Interviewer: The target is an XRE family transcriptional regulator from Enterococcus.

Target sequence: MEIGEKIKIARNNRGFTQEELVNQLNVSRTAVSDWENGRNYPDSKTLIQISDTLNRSIDKLLKDDLEFIKNRIRQ

Starting binder: PSKEELREMIAELETFLMKIRYILEVFQYLLRKNQRLLKEATKNREEIKAKIAHAKRKIAELKELRAEGRAKLAAVKAELAQ

This is the structural model for those sequences.
Amino acid sequence: MEIGEKIKIARNNRGFTQEELVNQLNVSRTAVSDWENGRNYPDSKTLIQISDTLNRSIDKLLKDDLEFIKNRIRQ
Amino acid sequence: PSKEELREMIAELETFLMKIRYILEVFQYLLRKNQRLLKEATKNREEIKAKIAHAKRKIAELKELRAEGRAKLAAVKAELAQ
Repeated sequence: MEIGEKIKIARNNRGFTQEELVNQLNVSRTAVSDWENGRNYPDSKTLIQISDTLNRSIDKLLKDDLEFIKNRIRQ
Repeated sequence: PSKEELREMIAELETFLMKIRYILEVFQYLLRKNQRLLKEATKNREEIKAKIAHAKRKIAELKELRAEGRAKLAAVKAELAQ
């Protein structure tokens, strides 16, 4: 599961709209949509803000990407 | 594997290395942030300990002075009653 899908799930679990998350993070209006649809990645500082705002650990946001990369490299 | 398959493997591995760099930057930032927080917490802890020690010393000094004052008051009252 891509990081963007992880962000979307965590946002929905906290009951935020995309616009509300944009306002909480003080990012561009399209930033959350771009992340959730896989068009862009948040920078490292912003990902930590997302983690804090949505109460979702960095490890859980990145777990599937890291596991996939591990499996493909070690094949 | 074919040359086309090898090119695809190279592109995939390069993408993975870029993602690993991103993940490393995230954890390097977290490490530095939490090291700074730990340094600040250690300093704050030592400052609070010093304040506690100072307050305890003042309390002990005042309790001793209060006992001296009470003893003198009792002695003066006793002399007045004679």

Designer: All the complexes here are computer models, and the binding outcomes drawn from them are predictions, not measurements.

Interviewer: The first trial is K33H, in the binder's first helix, where Lys33 forms a salt bridge with target Asp52. Which direction does binding move?

Designer: Predicted binding stays about flat, so the parent sequence, our best so far, is kept. His33 finds no steady partner, suggesting the bridge contributes little.

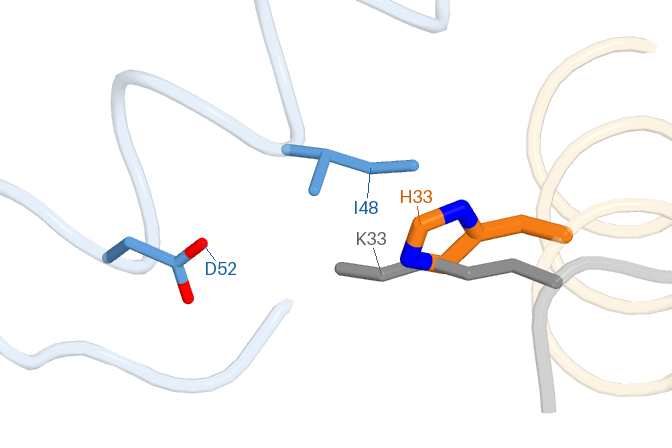
K33H with target Ile48 and Asp52; the old side chain is gray, the new one orange and target residues blue. These views use one predicted model apiece and draw its polar contacts as dashes; the description keeps to bonds found in a majority of the models.

Interviewer: Binder Phe27 rests against target Ile58. Verdict on F27R?

Designer: Neutral in the prediction, so Phe27 stays. Arg27 pairs with target Asp59, perhaps offsetting the lost nonpolar contact.

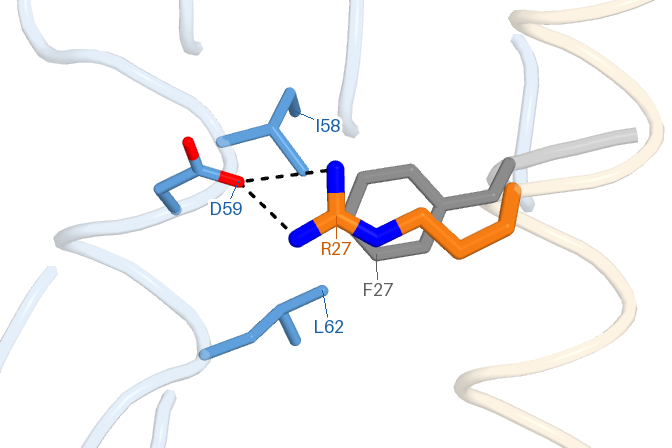
F27R with target Ile58, Asp59 and Leu62.

Interviewer: Binder Ile23 nestles against target Leu62 and Leu66. I need something at least as good as the parent sequence. Does I23E clear that bar?

Designer: No, it is predicted to fall short. Its placement is uncertain, but burying a charge among leucines is probably costly.

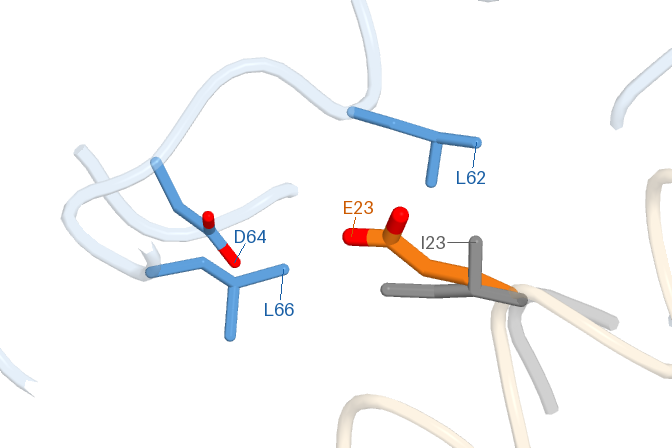
I23E with target Leu62, Asp64 and Leu66.

Interviewer: Binder Glu25 only grazes target Ser44. In which direction does E25Q push binding?

Designer: Modeled binding stays put, and Glu25 remains. Gln25 makes a backbone hydrogen bond with that serine, apparently worth little.

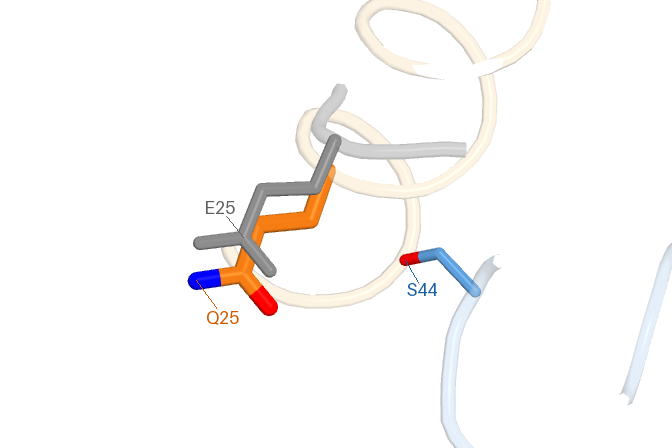
E25Q with target Ser44.

Interviewer: Does I23M, replacing the isoleucine against target Leu62 and Leu66, make this a weaker binder?

Designer: No, a stronger one by prediction, and it becomes the parent sequence. Met23 keeps both leucines and reaches target Asp65, while binder Phe27 gains contact with target Leu62. The longer, flexible side chain probably fills this space better.

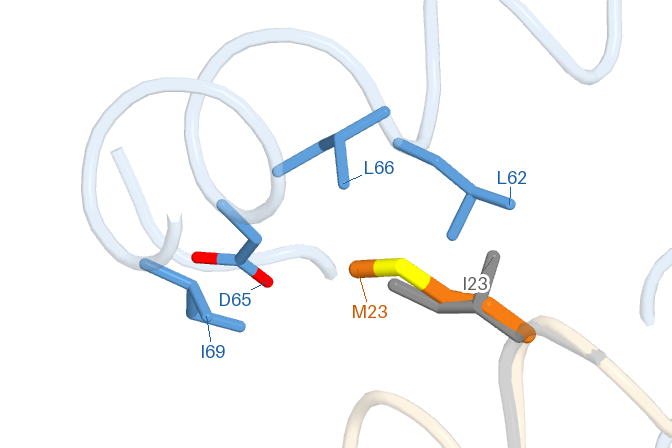
I23M with target Leu62, Asp65, Leu66 and Ile69.

Interviewer: Binder Phe16 lies against target Phe68, Ile69, Arg72 and Ile73. Is F16M likely to gain or lose affinity?

Designer: Likely neither; predicted affinity holds, and Phe16 stays. Met16 retains only target Ile69 and Arg72, but a new salt bridge from binder Lys19 to target Asp65 may compensate.

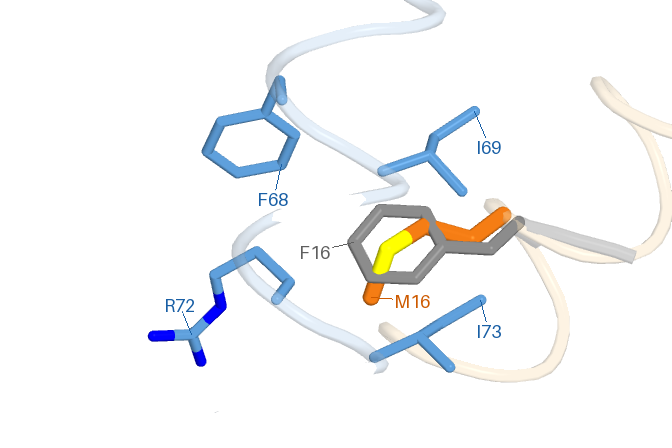
F16M with target Phe68, Ile69, Arg72 and Ile73.

Interviewer: With Met23 in place, binder Glu25 still just brushes target Ser44. Which way does binding move with E25Q now?

Designer: Essentially nowhere in the model, so the change is dropped. Binder Gln25, Val26 and Tyr29 all gain interactions with that serine, and binder Lys19 pairs with target Asp65. The contacts don't explain the flat result.

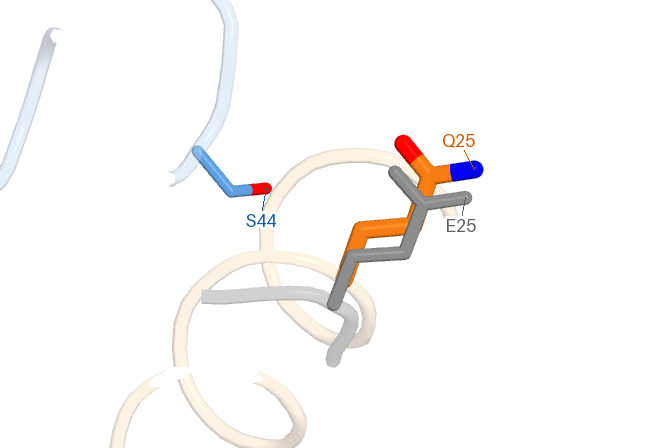
E25Q with target Ser44.

Interviewer: Binder Val26 sits among target Ser44, Leu47, Ile48 and Ile58. Verdict on V26N?

Designer: Predicted to be strongly detrimental. No reliable bound arrangement emerges. Asparagine is similar in size, so the likely problem is a polar amide in mostly nonpolar surroundings.

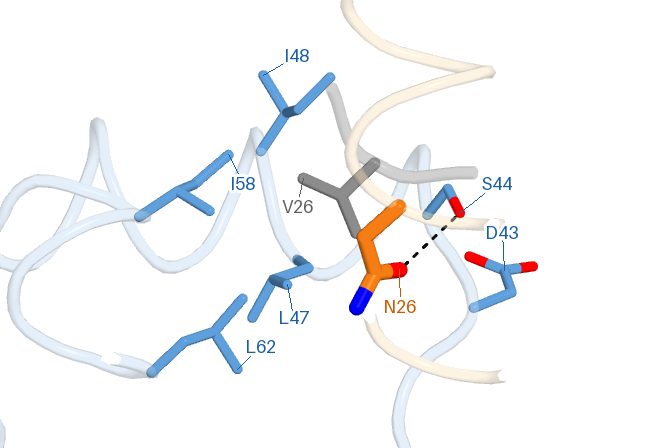
V26N with target Asp43, Ser44, Leu47, Ile48, Ile58 and Leu62.

Interviewer: Binder Met23 touches target Leu62, Asp65 and Leu66. Is M23L at least as good as the parent sequence?

Designer: No, its computed binding falls short, and its geometry is unresolved. Since isoleucine also trails methionine, reach and an unbranched shape seem to matter beyond hydrophobicity.

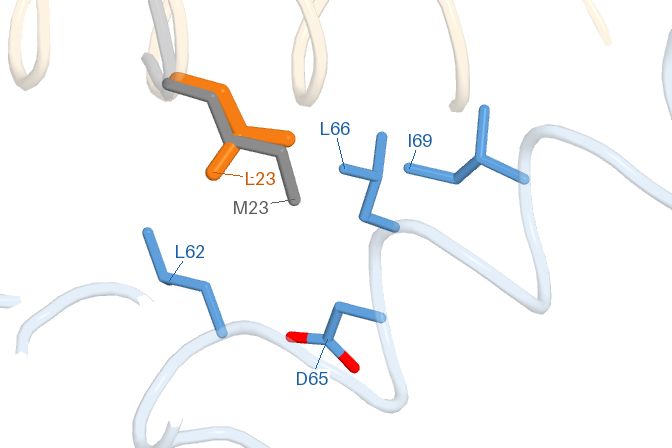
M23L with target Leu62, Asp65, Leu66 and Ile69.

Interviewer: Binder Glu12 forms a salt bridge with target Arg72. In which direction does E12Y push binding?

Designer: Downward, the prediction says. The new contacts are uncertain, but neutral tyrosine cannot supply the charge pairing, which may explain the loss.

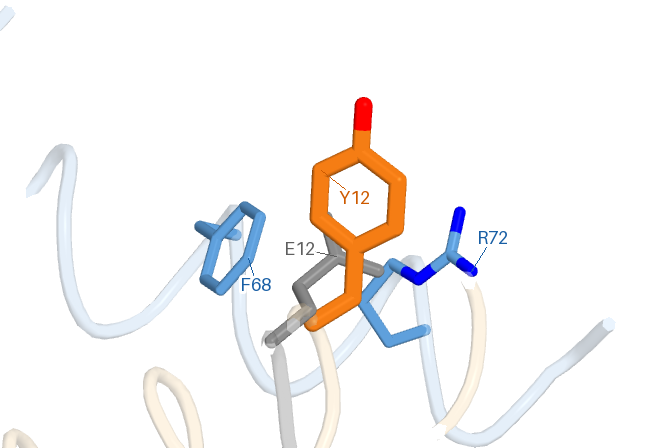
E12Y with target Phe68 and Arg72.

Interviewer: Does E12K, replacing that same partner of target Arg72, weaken binding?

Designer: Yes, it is expected to, again without a dependable structure. Lysine would put like charges together. Both replacements suggest that this position needs its negative charge.

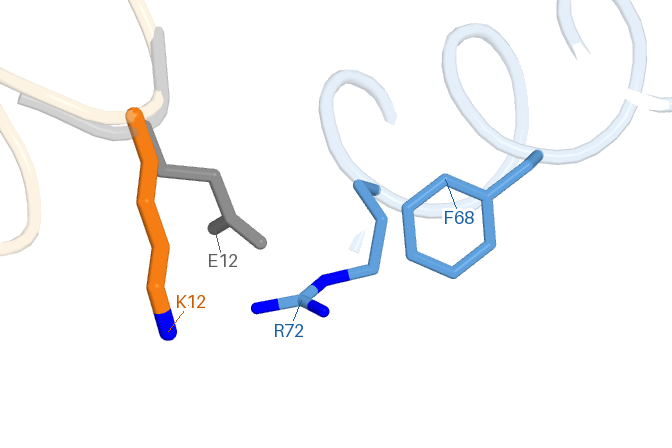
E12K with target Phe68 and Arg72.

Interviewer: Binder Tyr22 contacts target Tyr41, Pro42, Asp43 and Leu47, and hydrogen-bonds to the proline's backbone. Is Y22I likely to gain or lose affinity?

Designer: It is predicted to gain, and joins Met23 in the parent sequence. Ile22 meets target Tyr41, Asp43 and Ser44. Binder Lys19 trades its bridge to target Glu2 for contact with target Tyr41, binder Glu25 hydrogen-bonds to target Ser44, and binder Leu65 reaches target Ile69, though binder Leu30 leaves target Ile48. A smaller side chain may let the helix settle better against the target's loop.

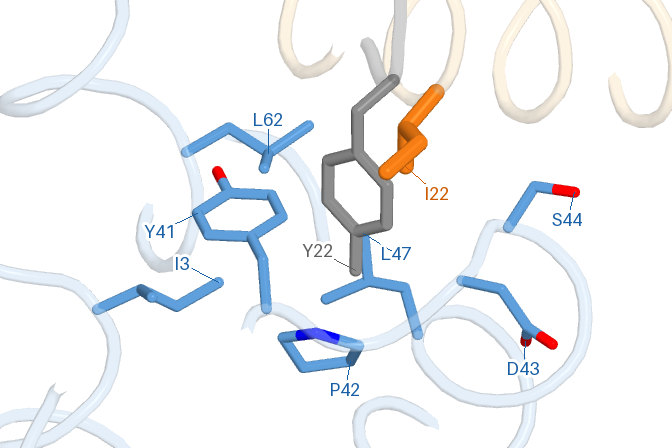
Y22I with target Ile3, Tyr41, Pro42, Asp43, Ser44, Leu47 and Leu62.

Interviewer: On the binder's second helix, Glu61 bridges to target Lys70 but sits near target Glu67. Which direction does binding move with E61D?

Designer: It stays roughly level in the model, so Glu61 remains. The shorter Asp61 makes no lasting contact; losing an attraction and a repulsion together may cancel out.

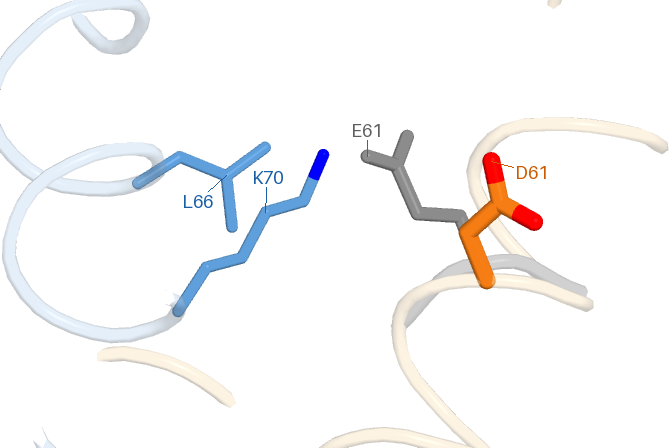
E61D with target Leu66 and Lys70.

Interviewer: Binder Leu65 leans on target Ile69, Lys70 and Ile73. Verdict on L65E?

Designer: Severely detrimental to predicted binding. The variant cannot be placed with confidence, but a charge against those isoleucines probably costs more than the nearby lysine could repay.

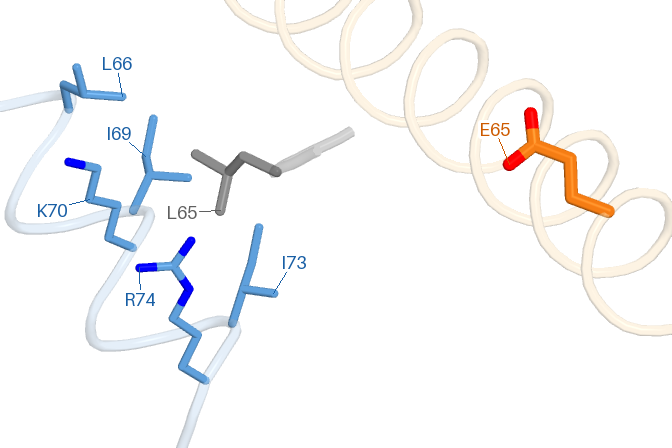
L65E, laid onto the earlier design's pose, with target Leu66, Ile69, Lys70, Ile73 and Arg74.

Interviewer: Neither Glu8 nor Leu30 of the binder now touches the target steadily. Does E8F+L30F at least match the parent sequence?

Designer: Yes, it is predicted to surpass it by far, and both changes are carried forward. Phe30 spans target Ile48 and Ile58, while Phe8 has no steady contact. Binder Phe27 loses target Ile58, and binder Leu65 loses target Ile69. The larger ring at position 30 plausibly helps, but neither change is tested alone, so the credit belongs to the pair.

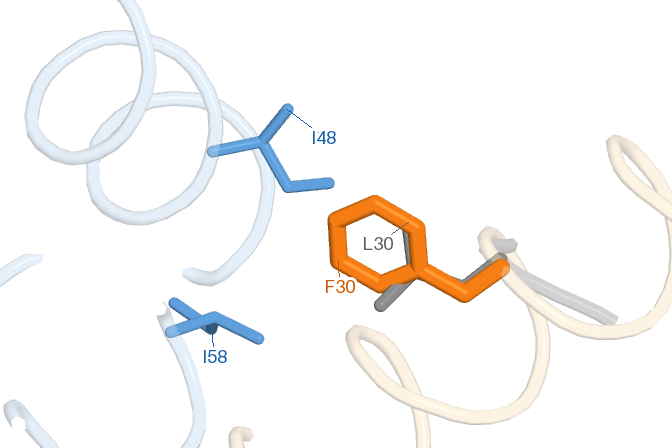
L30F with target Ile48 and Ile58.

Interviewer: Binder Val26 contacts target Ser44, Leu47 and Ile58, while binder Lys58 skims target Asp59 and Leu66. In which direction does V26H+K58Y push binding?

Designer: Sharply downward in the prediction. His26 keeps only target Ile58, Tyr58 meets target Leu66, and binder Phe30 loses both its isoleucines. A bulky, polar histidine may disrupt this patch, consistent with V26N, although the tyrosine's effect cannot be separated.

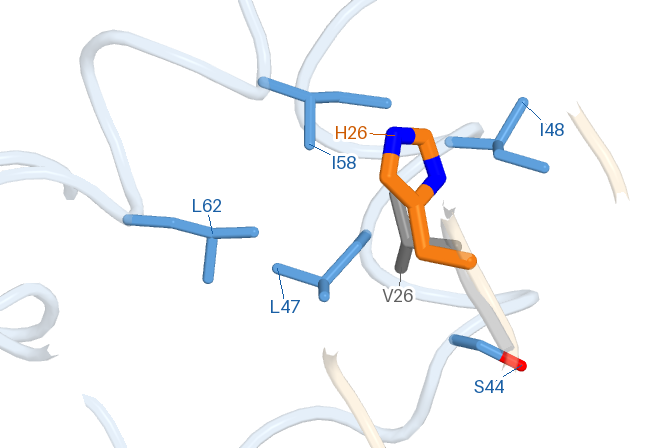
V26H with target Ser44, Leu47, Ile48, Ile58 and Leu62.

Interviewer: Which design ranks best overall?

Designer: The one carrying E8F+Y22I+I23M+L30F. It has a confidently modeled interface and is predicted to bind far better than the start.

Final sequence: PSKEELRFMIAELETFLMKIRIMLEVFQYFLRKNQRLLKEATKNREEIKAKIAHAKRKIAELKELRAEGRAKLAAVKAELAQ

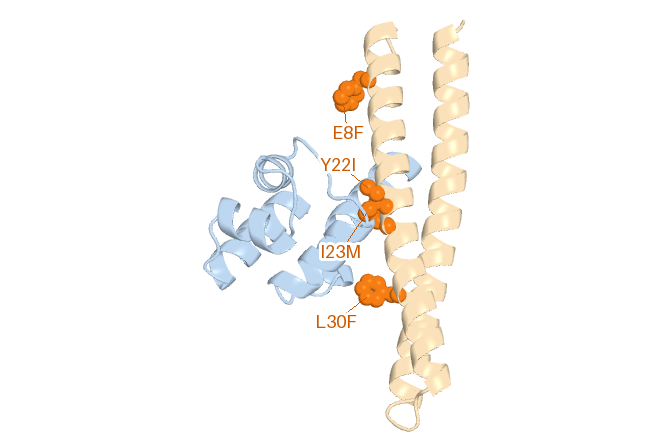
The final complex, with the target pale blue, the binder pale orange and side chains that differ from the start as orange spheres.

Interviewer: What does this target want from a binder?

Designer: The predictions favor a well-fitted nonpolar face on the binder's first helix: isoleucine over tyrosine at 22 beside target Tyr41, methionine at 23 against target Leu62 and Leu66, and compact valine at 26 near target Leu47 and Ile58. Phenylalanine at 30, covering target Ile48 and Ile58, is favored in combination with binder Phe8. Around target Ile69, binder position 16 accepts phenylalanine or methionine, and the second helix contributes Leu65.

Among charges, they favor keeping binder Glu12 opposite target Arg72, whereas the salt bridges from binder positions 33 and 61 appear dispensable. They disfavor negative charge at binder positions 23 and 65, branched substitutes for Met23, polar side chains at 26, and removing the acid at 12.